The target is pyridoxamine 5'-phosphate oxidase from Prauserella.

Target sequence: MSDADIRRIDELSTSAALRLLGTVSFGRVAFTLHALPAIRPATHVLDEGDVIIRSHSGSELNSAVGQIVAYEAGVISPEDHLGWSVSVTGKAELVSGSAAERCELLLRPWSGLRPGALIRIPPEFVSGYALRNGTP

Starting minibinder sequence: RRRRRRRFDFRRLDPFLPFDVSVEDLREFLAEFKSESRGGDLPSDPRLQAEFLVLFLRIASNFDDDDIAEILAEFSN

Backbone model:
């Protein structure tokens, strides 16, 4: 008779959410493609407060430049189902200049894949949640 | 405090354990999303647009990629 595993969802502050996002490097980006939503896997880094992503599965993400997009990453333990999820949304921009030079090294393509463009997502809207143990 | 009623209540979905999301829920969401793309009775507010995309990420985690693709194809015909 144990209810100690009752879980709760806590909202994260923007700064806590972005810090957690920086501890992982894989996520998913959602955007609009042909009037419908699309999701593609991507890798990311944080650079000067922005989320920089790259999709390694083709060039479709280039069509997201200029759109509001959402990027999500998180961790859930399969054993206790605790973890966190962070979503960052903003208007996607093509990365160029010195930011592109820094981020190319951090987001190098895997062998045999053609890399997509580097896309910047300013964190215009950030939401994050932690799933934690809660005891009534 | 009160907002226009939405077809989908974002607060009722568990961001970590997405259950109770049916194919019918996904179809309803896609219909609303497509309606927003045409412009109309939904606000152009970037925050609301962002909320729709985040909600899609949550809904989609309940389905295999192939299932998502099949349902999306219904809206292309």

All structures and outcomes here are computed predictions, with no experiment to confirm them.

## Variant 1: Q49H

Honestly, Q49H looks like an improvement in predicted binding. On binder helix 2, Q49 rests against target I68. Histidine keeps that contact and adds a hydrogen bond to target T32, the likely source of the gain. This variant becomes the incumbent.

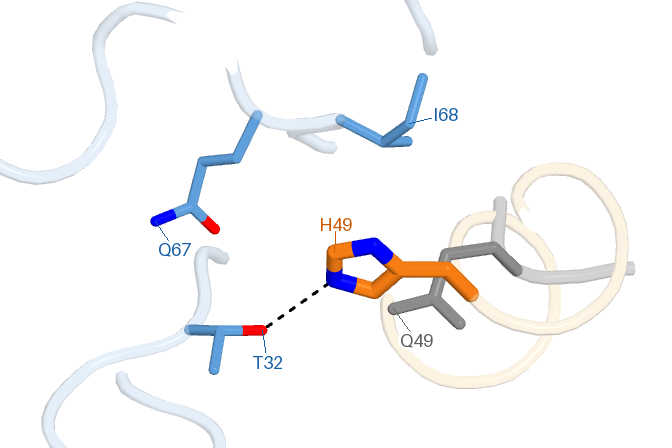
Q49H beside target T32, Q67 and I68, with the old side chain gray, the new one orange and target residues blue. Only one of the repeated predictions is pictured each time, with dashes for its possible hydrogen bonds; the discussion ignores those that don't recur across predictions.

## Variant 2: F56Y

The way I see it, F56Y is a large loss for predicted binding. F56, on binder helix 2, lies against target P37 and I39. With tyrosine, the complex cannot be modelled reliably, perhaps because this nonpolar patch accommodates the added hydroxyl poorly. F56 stays.

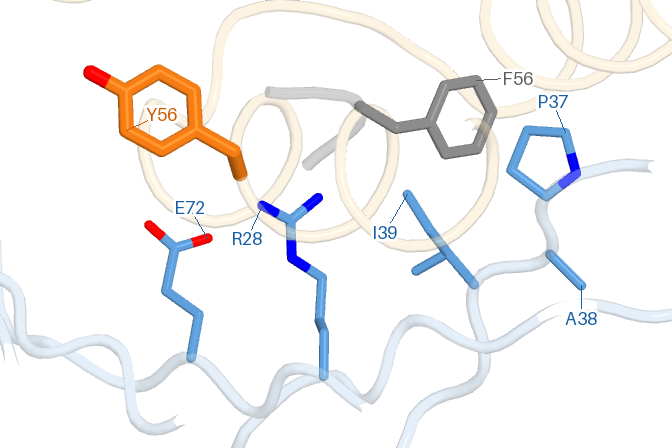
F56Y laid onto the earlier pose, near target P37, A38 and I39.

## Variant 3: H49A

H49A renders the binder less potent in predicted binding. Alanine still reaches target I68, and binder P46 picks up target F125, but the hydrogen bond to target T32 disappears. That bond seems to matter, and H49 stays.

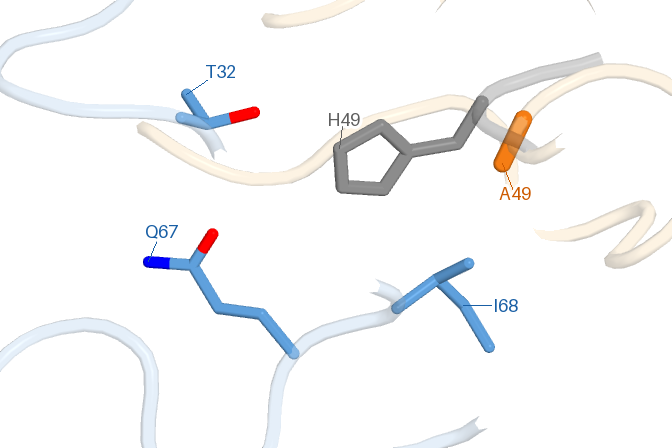
H49A beside target T32, Q67 and I68.

## Variant 4: D67V

The predicted affinity conferred by D67V exceeds that of the incumbent. Neither side chain at this position on binder helix 3 touches the target consistently, so contacts do not explain the gain. D67V is carried forward.

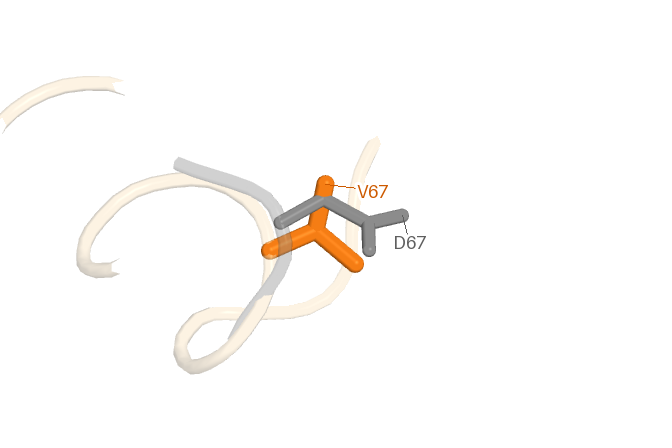
D67V, with no target residue close enough to draw.

## Variant 5: L30N

With L30N, the binder is expected to hold the target less firmly. L30, on binder helix 1, sits against target P37, whereas asparagine only grazes target L36 and P37. A polar amide probably suits these nonpolar neighbours poorly, and the change is dropped.

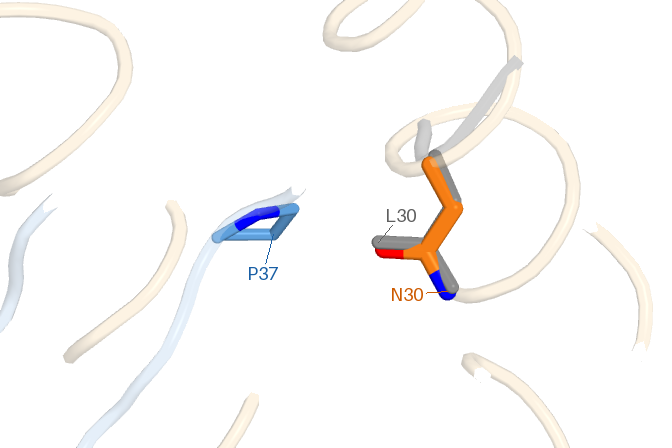
L30N beside target P37.

## Variant 6: P15V

Honestly, P15V looks like a wash for predicted binding. This binder loop position loses its contact with target Y129, and binder F16 lets go of target I76, G83 and W84. These contacts apparently contribute little. The incumbent stands.

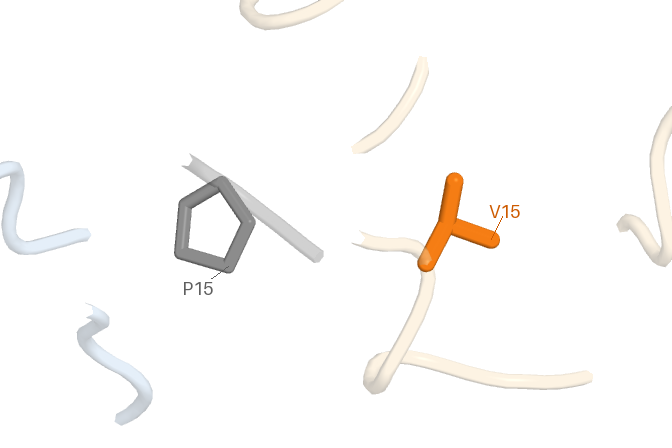
P15V, with the old binder laid onto the new pose and no target residue near enough to draw.

## Variant 7: H49L

The way I see it, H49L is a loss for predicted binding. Leucine keeps target I68 but cannot hydrogen-bond to target T32. Binder F56 gains target A38, while binder S37 loses target A35. Glutamine, alanine and leucine all lack the hydrogen bond and all trail histidine, suggesting that packing alone falls short. H49 stays.

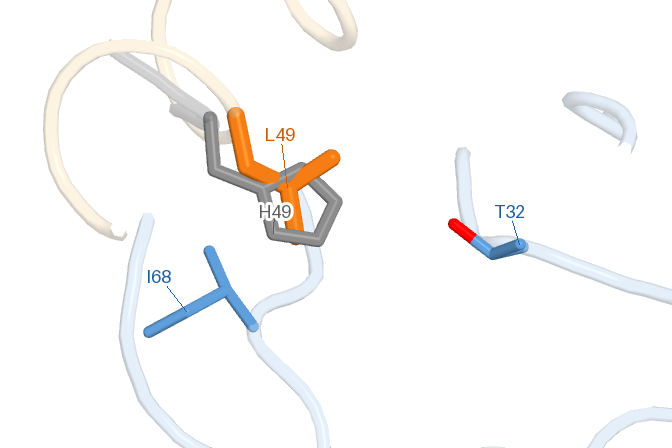
H49L beside target T32 and I68.

## Variant 8: F29R

F29R renders the binder far less potent in predicted binding. F29, on binder helix 1, only brushes target P37, yet arginine leaves no dependable placement on the target. So faint a contact hardly explains this; the ring may instead support the binder's own fold. F29 stays.

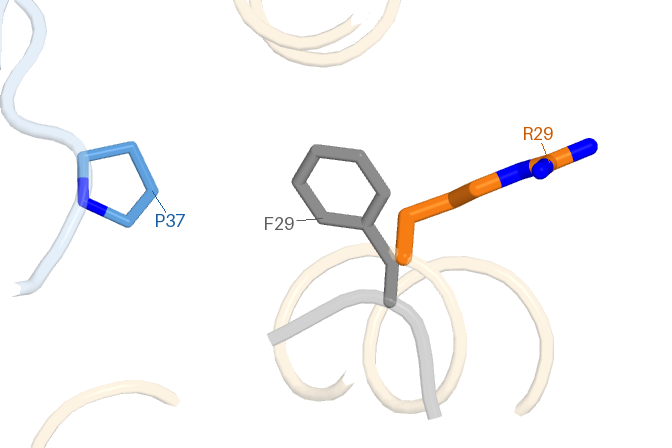
F29R beside target P37.

## Variant 9: P46N+V54S+F56M+L57F

The predicted affinity conferred by P46N+V54S+F56M+L57F falls far below the incumbent's. Yet binder helix 2 keeps most of its partners. N46 retains target I68 but loses target F125, S54 trades packing for a hydrogen bond to target S87, M56 still meets target P37 and I39, and F57 adds target V29. The new shapes may fit less well, but no single change can be blamed, and all are dropped.

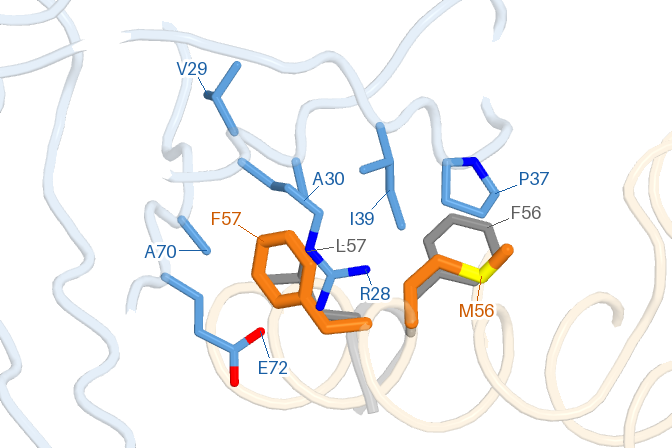
L57F and F56M among target R28, V29, A30, P37, I39, A70 and E72.

## Variant 10: F16V

With F16V, the binder is expected to hold the target about as firmly. In the binder loop, F16 spreads across target I76, G83, W84, S85, Y129, A130 and L131, while valine merely skims target I9. A broad contact, it seems, need not be an important one. The incumbent keeps F16.

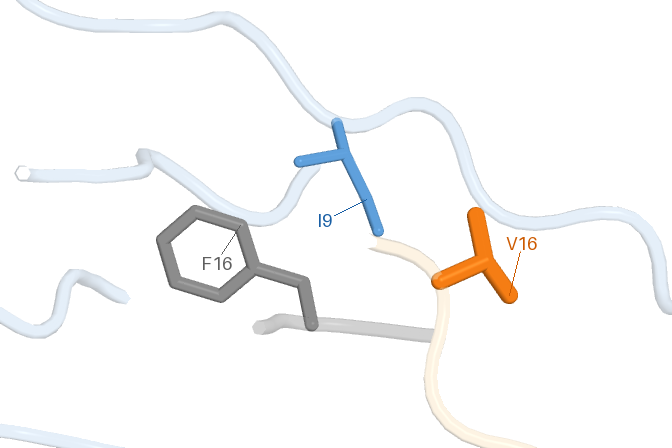
F16V near target I9, with the old binder laid onto the new pose.

## Variant 11: D14E

Honestly, D14E looks like a wash in the predictions. Glutamate keeps the charge of binder D14 but loses its contact with target I9, and binder F16 parts from target G83, W84 and A130. Again the loop appears tolerant, and the incumbent stands.

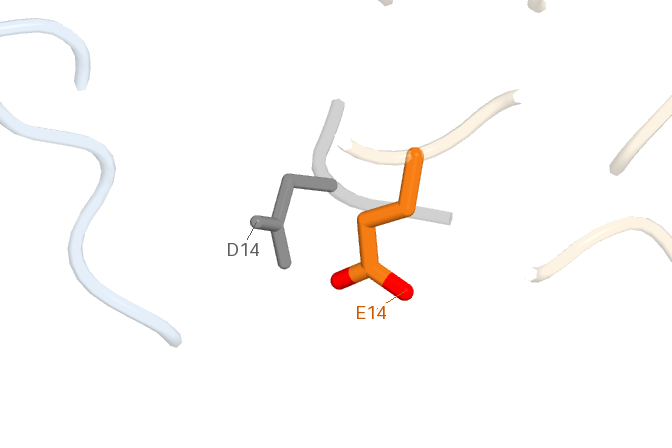
D14E, with the old binder laid onto the new pose and no target residue within drawing range.

## Variant 12: P46L+L53K+L72N+F75I

The way I see it, P46L+L53K+L72N+F75I is a heavy loss for predicted binding. In the incumbent, P46 meets target I68 and F125, L53 nestles among target A30, F31, I68 and V69, and L72 and F75 touch target L36. The variant has no trustworthy bound structure. Burying lysine's charge is a plausible cause, though it is not tested alone. All four changes are dropped.

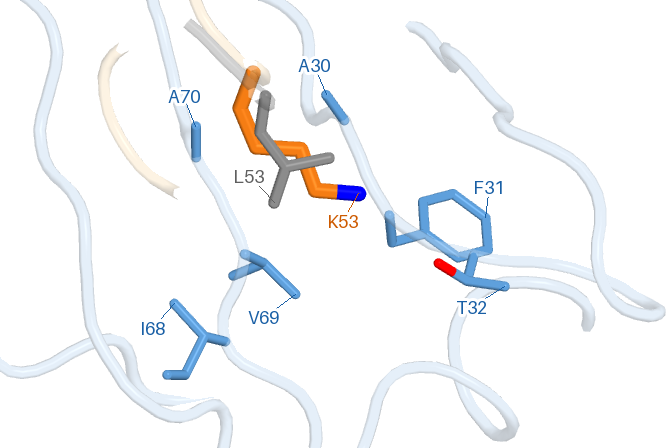
L53K among target A30, F31, I68 and V69.

## Variant 13: L30V+R38E+A50G+S61R

L30V+R38E+A50G+S61R renders the binder more potent in predicted binding. On binder helix 2, S61 hardly reaches target R28, whereas R61 forms a salt bridge with target E72, despite the like charge of target R28 nearby. Binder E38 settles against target A35, which R38 only grazes.

The smaller side chains give up packing: binder V30 leaves target P37 and just brushes target L36, and G50 loses target F125 and only skims target I68 and T89. Binder L72 shifts from target L36 to P37. The salt bridge may drive the gain, but it is not isolated. All four changes enter the incumbent.

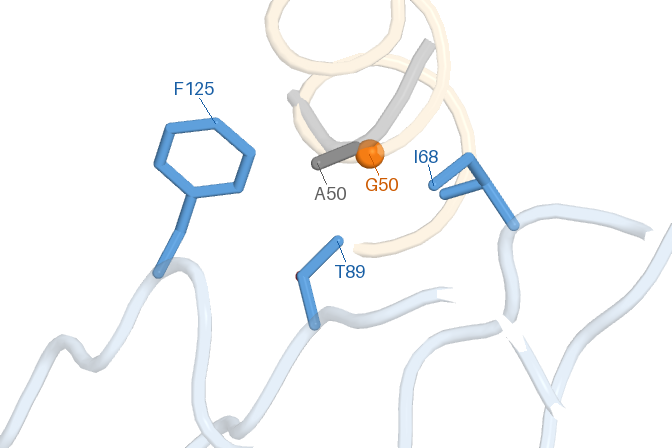
A50G beside target I68, T89 and F125.

## Variant 14: F33D

The predicted affinity conferred by F33D trails the incumbent's by a wide margin. F33, on binder helix 1, covers target T32, A35, L36 and P37. With aspartate, the binder's placement becomes uncertain, probably because a short, charged side chain cannot replace a ring on this largely nonpolar surface. F33 stays.

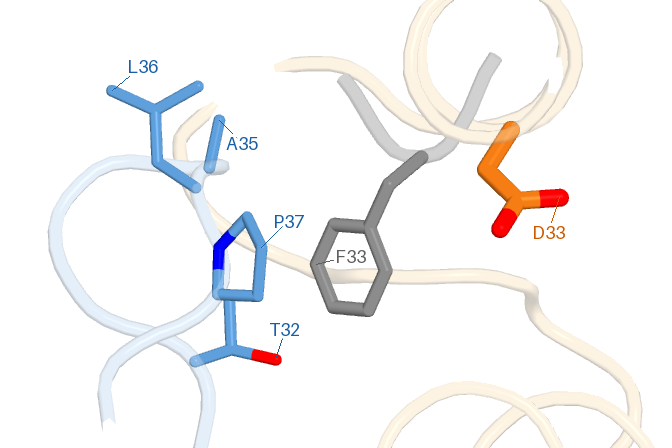
F33D laid onto the earlier pose, beside target T32, A35, L36 and P37.

## Variant 15: G50A

With G50A, the binder is expected to hold the target about as firmly. The restored methyl group contacts target T89 and F125, and binder V30 reaches target P37, to no clear benefit. Glycine is therefore unlikely to account for the gain in variant 13, though the incumbent keeps it.

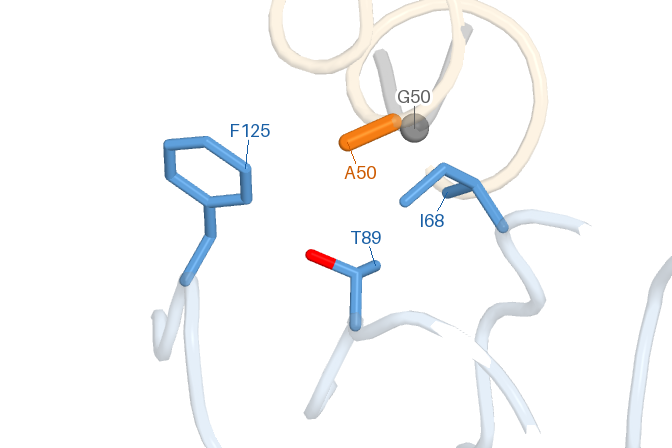
G50A beside target I68, T89 and F125.

## Variant 16: F33M+F56Y+L57A+F75V

Honestly, F33M+F56Y+L57A+F75V looks like a big step backward for predicted binding. Binder L57 lies among target R28, A30, I39, A70 and E72, a span alanine is unlikely to fill, and the rings of binder F33 and F75 that meet target L36 are removed. No reliable complex emerges. F56Y alone has that effect in variant 2, so the cost of the other changes is unknown. The incumbent stands.

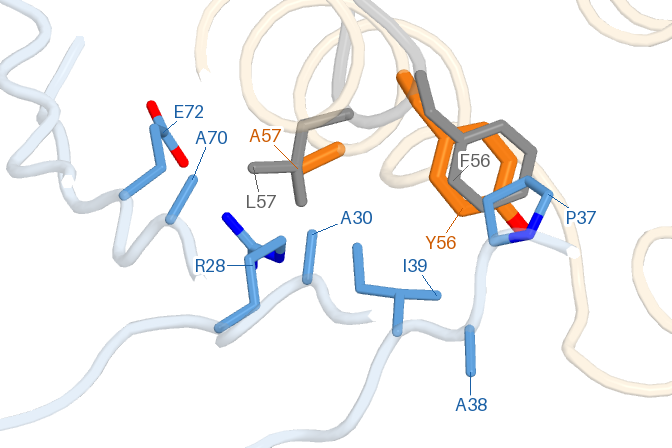
L57A and F56Y among target R28, A30, P37, I39, A70 and E72.

## Variant 17: K34E+L53Y+L72F+F75S

The way I see it, K34E+L53Y+L72F+F75S is a major loss for predicted binding. In the incumbent, K34 and F75 contact target L36, L72 meets target P37, and L53 occupies the patch around target A30 and V69. The variant cannot be placed with confidence. Tyrosine may crowd that patch and serine removes nonpolar surface, but the effects cannot be separated. None of the changes is kept.

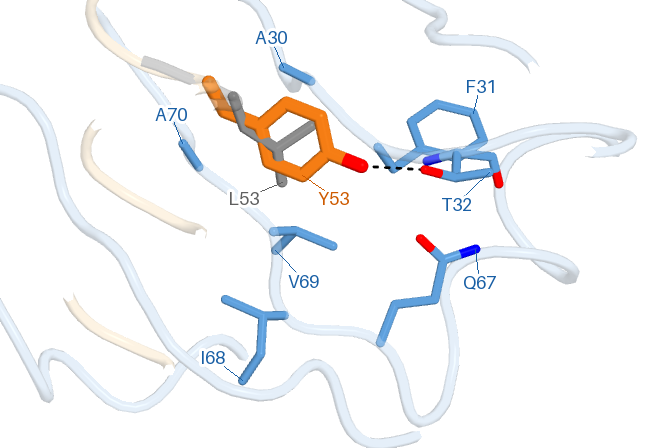
L53Y among target A30, F31, I68 and V69.

## Variant 18: F56V

F56V renders the binder much less potent in predicted binding. Valine still touches target P37 and I39, but binder F33 loses target T32 and A35, and binder H49 loses its hydrogen bond to target T32. The larger ring may seat the binder so that these other contacts can form. F56 stays.

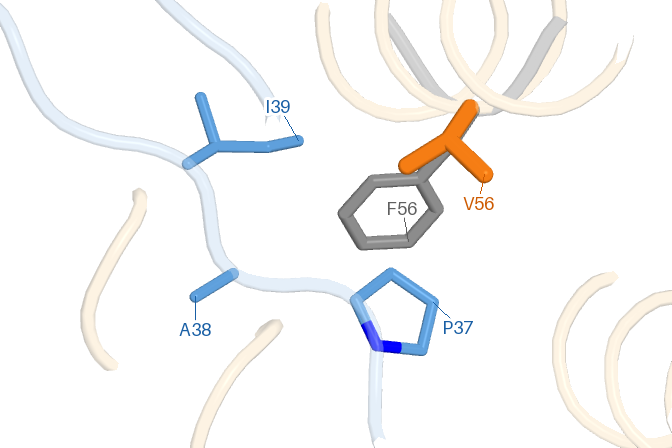
F56V beside target P37, A38 and I39.

## The final design

The best design is variant 13, which carries L30V+R38E+Q49H+A50G+S61R+D67V. It is predicted to bind far better than the start, with a confidently modelled interface.

Final sequence: RRRRRRRFDFRRLDPFLPFDVSVEDLREFVAEFKSESEGGDLPSDPRLHGEFLVLFLRIARNFDDDVIAEILAEFSN

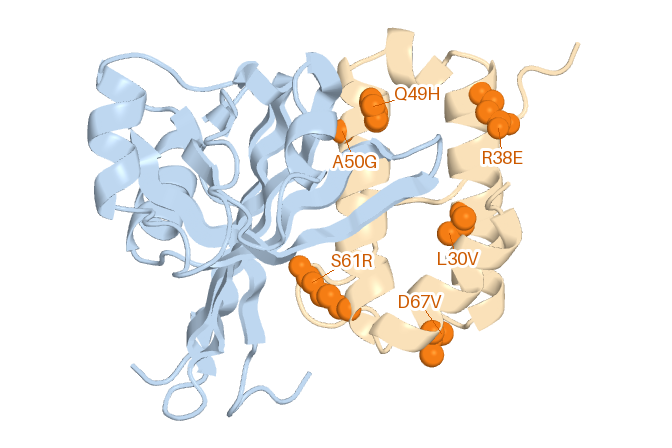
The final complex, with the target pale blue, the binder pale orange and side chains that differ from the start as orange spheres.

## What this target wants

The predictions favor a nonpolar binder face over the target strands bearing A30, L36, P37, I39 and I68. The clearest evidence is for phenylalanine at binder positions 33 and 56, and at 29, where its role may be structural. Binder L53 and L57 sit centrally, with L72 and F75 alongside, and all seem worth keeping, although they are changed only in combinations.

Around this core, the predictions favor binder H49 for its hydrogen bond to target T32, and V67 for reasons the contacts do not show. Binder R61 opposite target E72 is a plausible help. Binder position 50 accepts glycine or alanine, and the loop at 14 to 16 tolerates each change tried.

The binder changes to avoid, by these predictions, are charge at 29 or 33, a polar amide at 30, side chains that forfeit the hydrogen bond at 49, and either an added hydroxyl or a much smaller side chain at 56.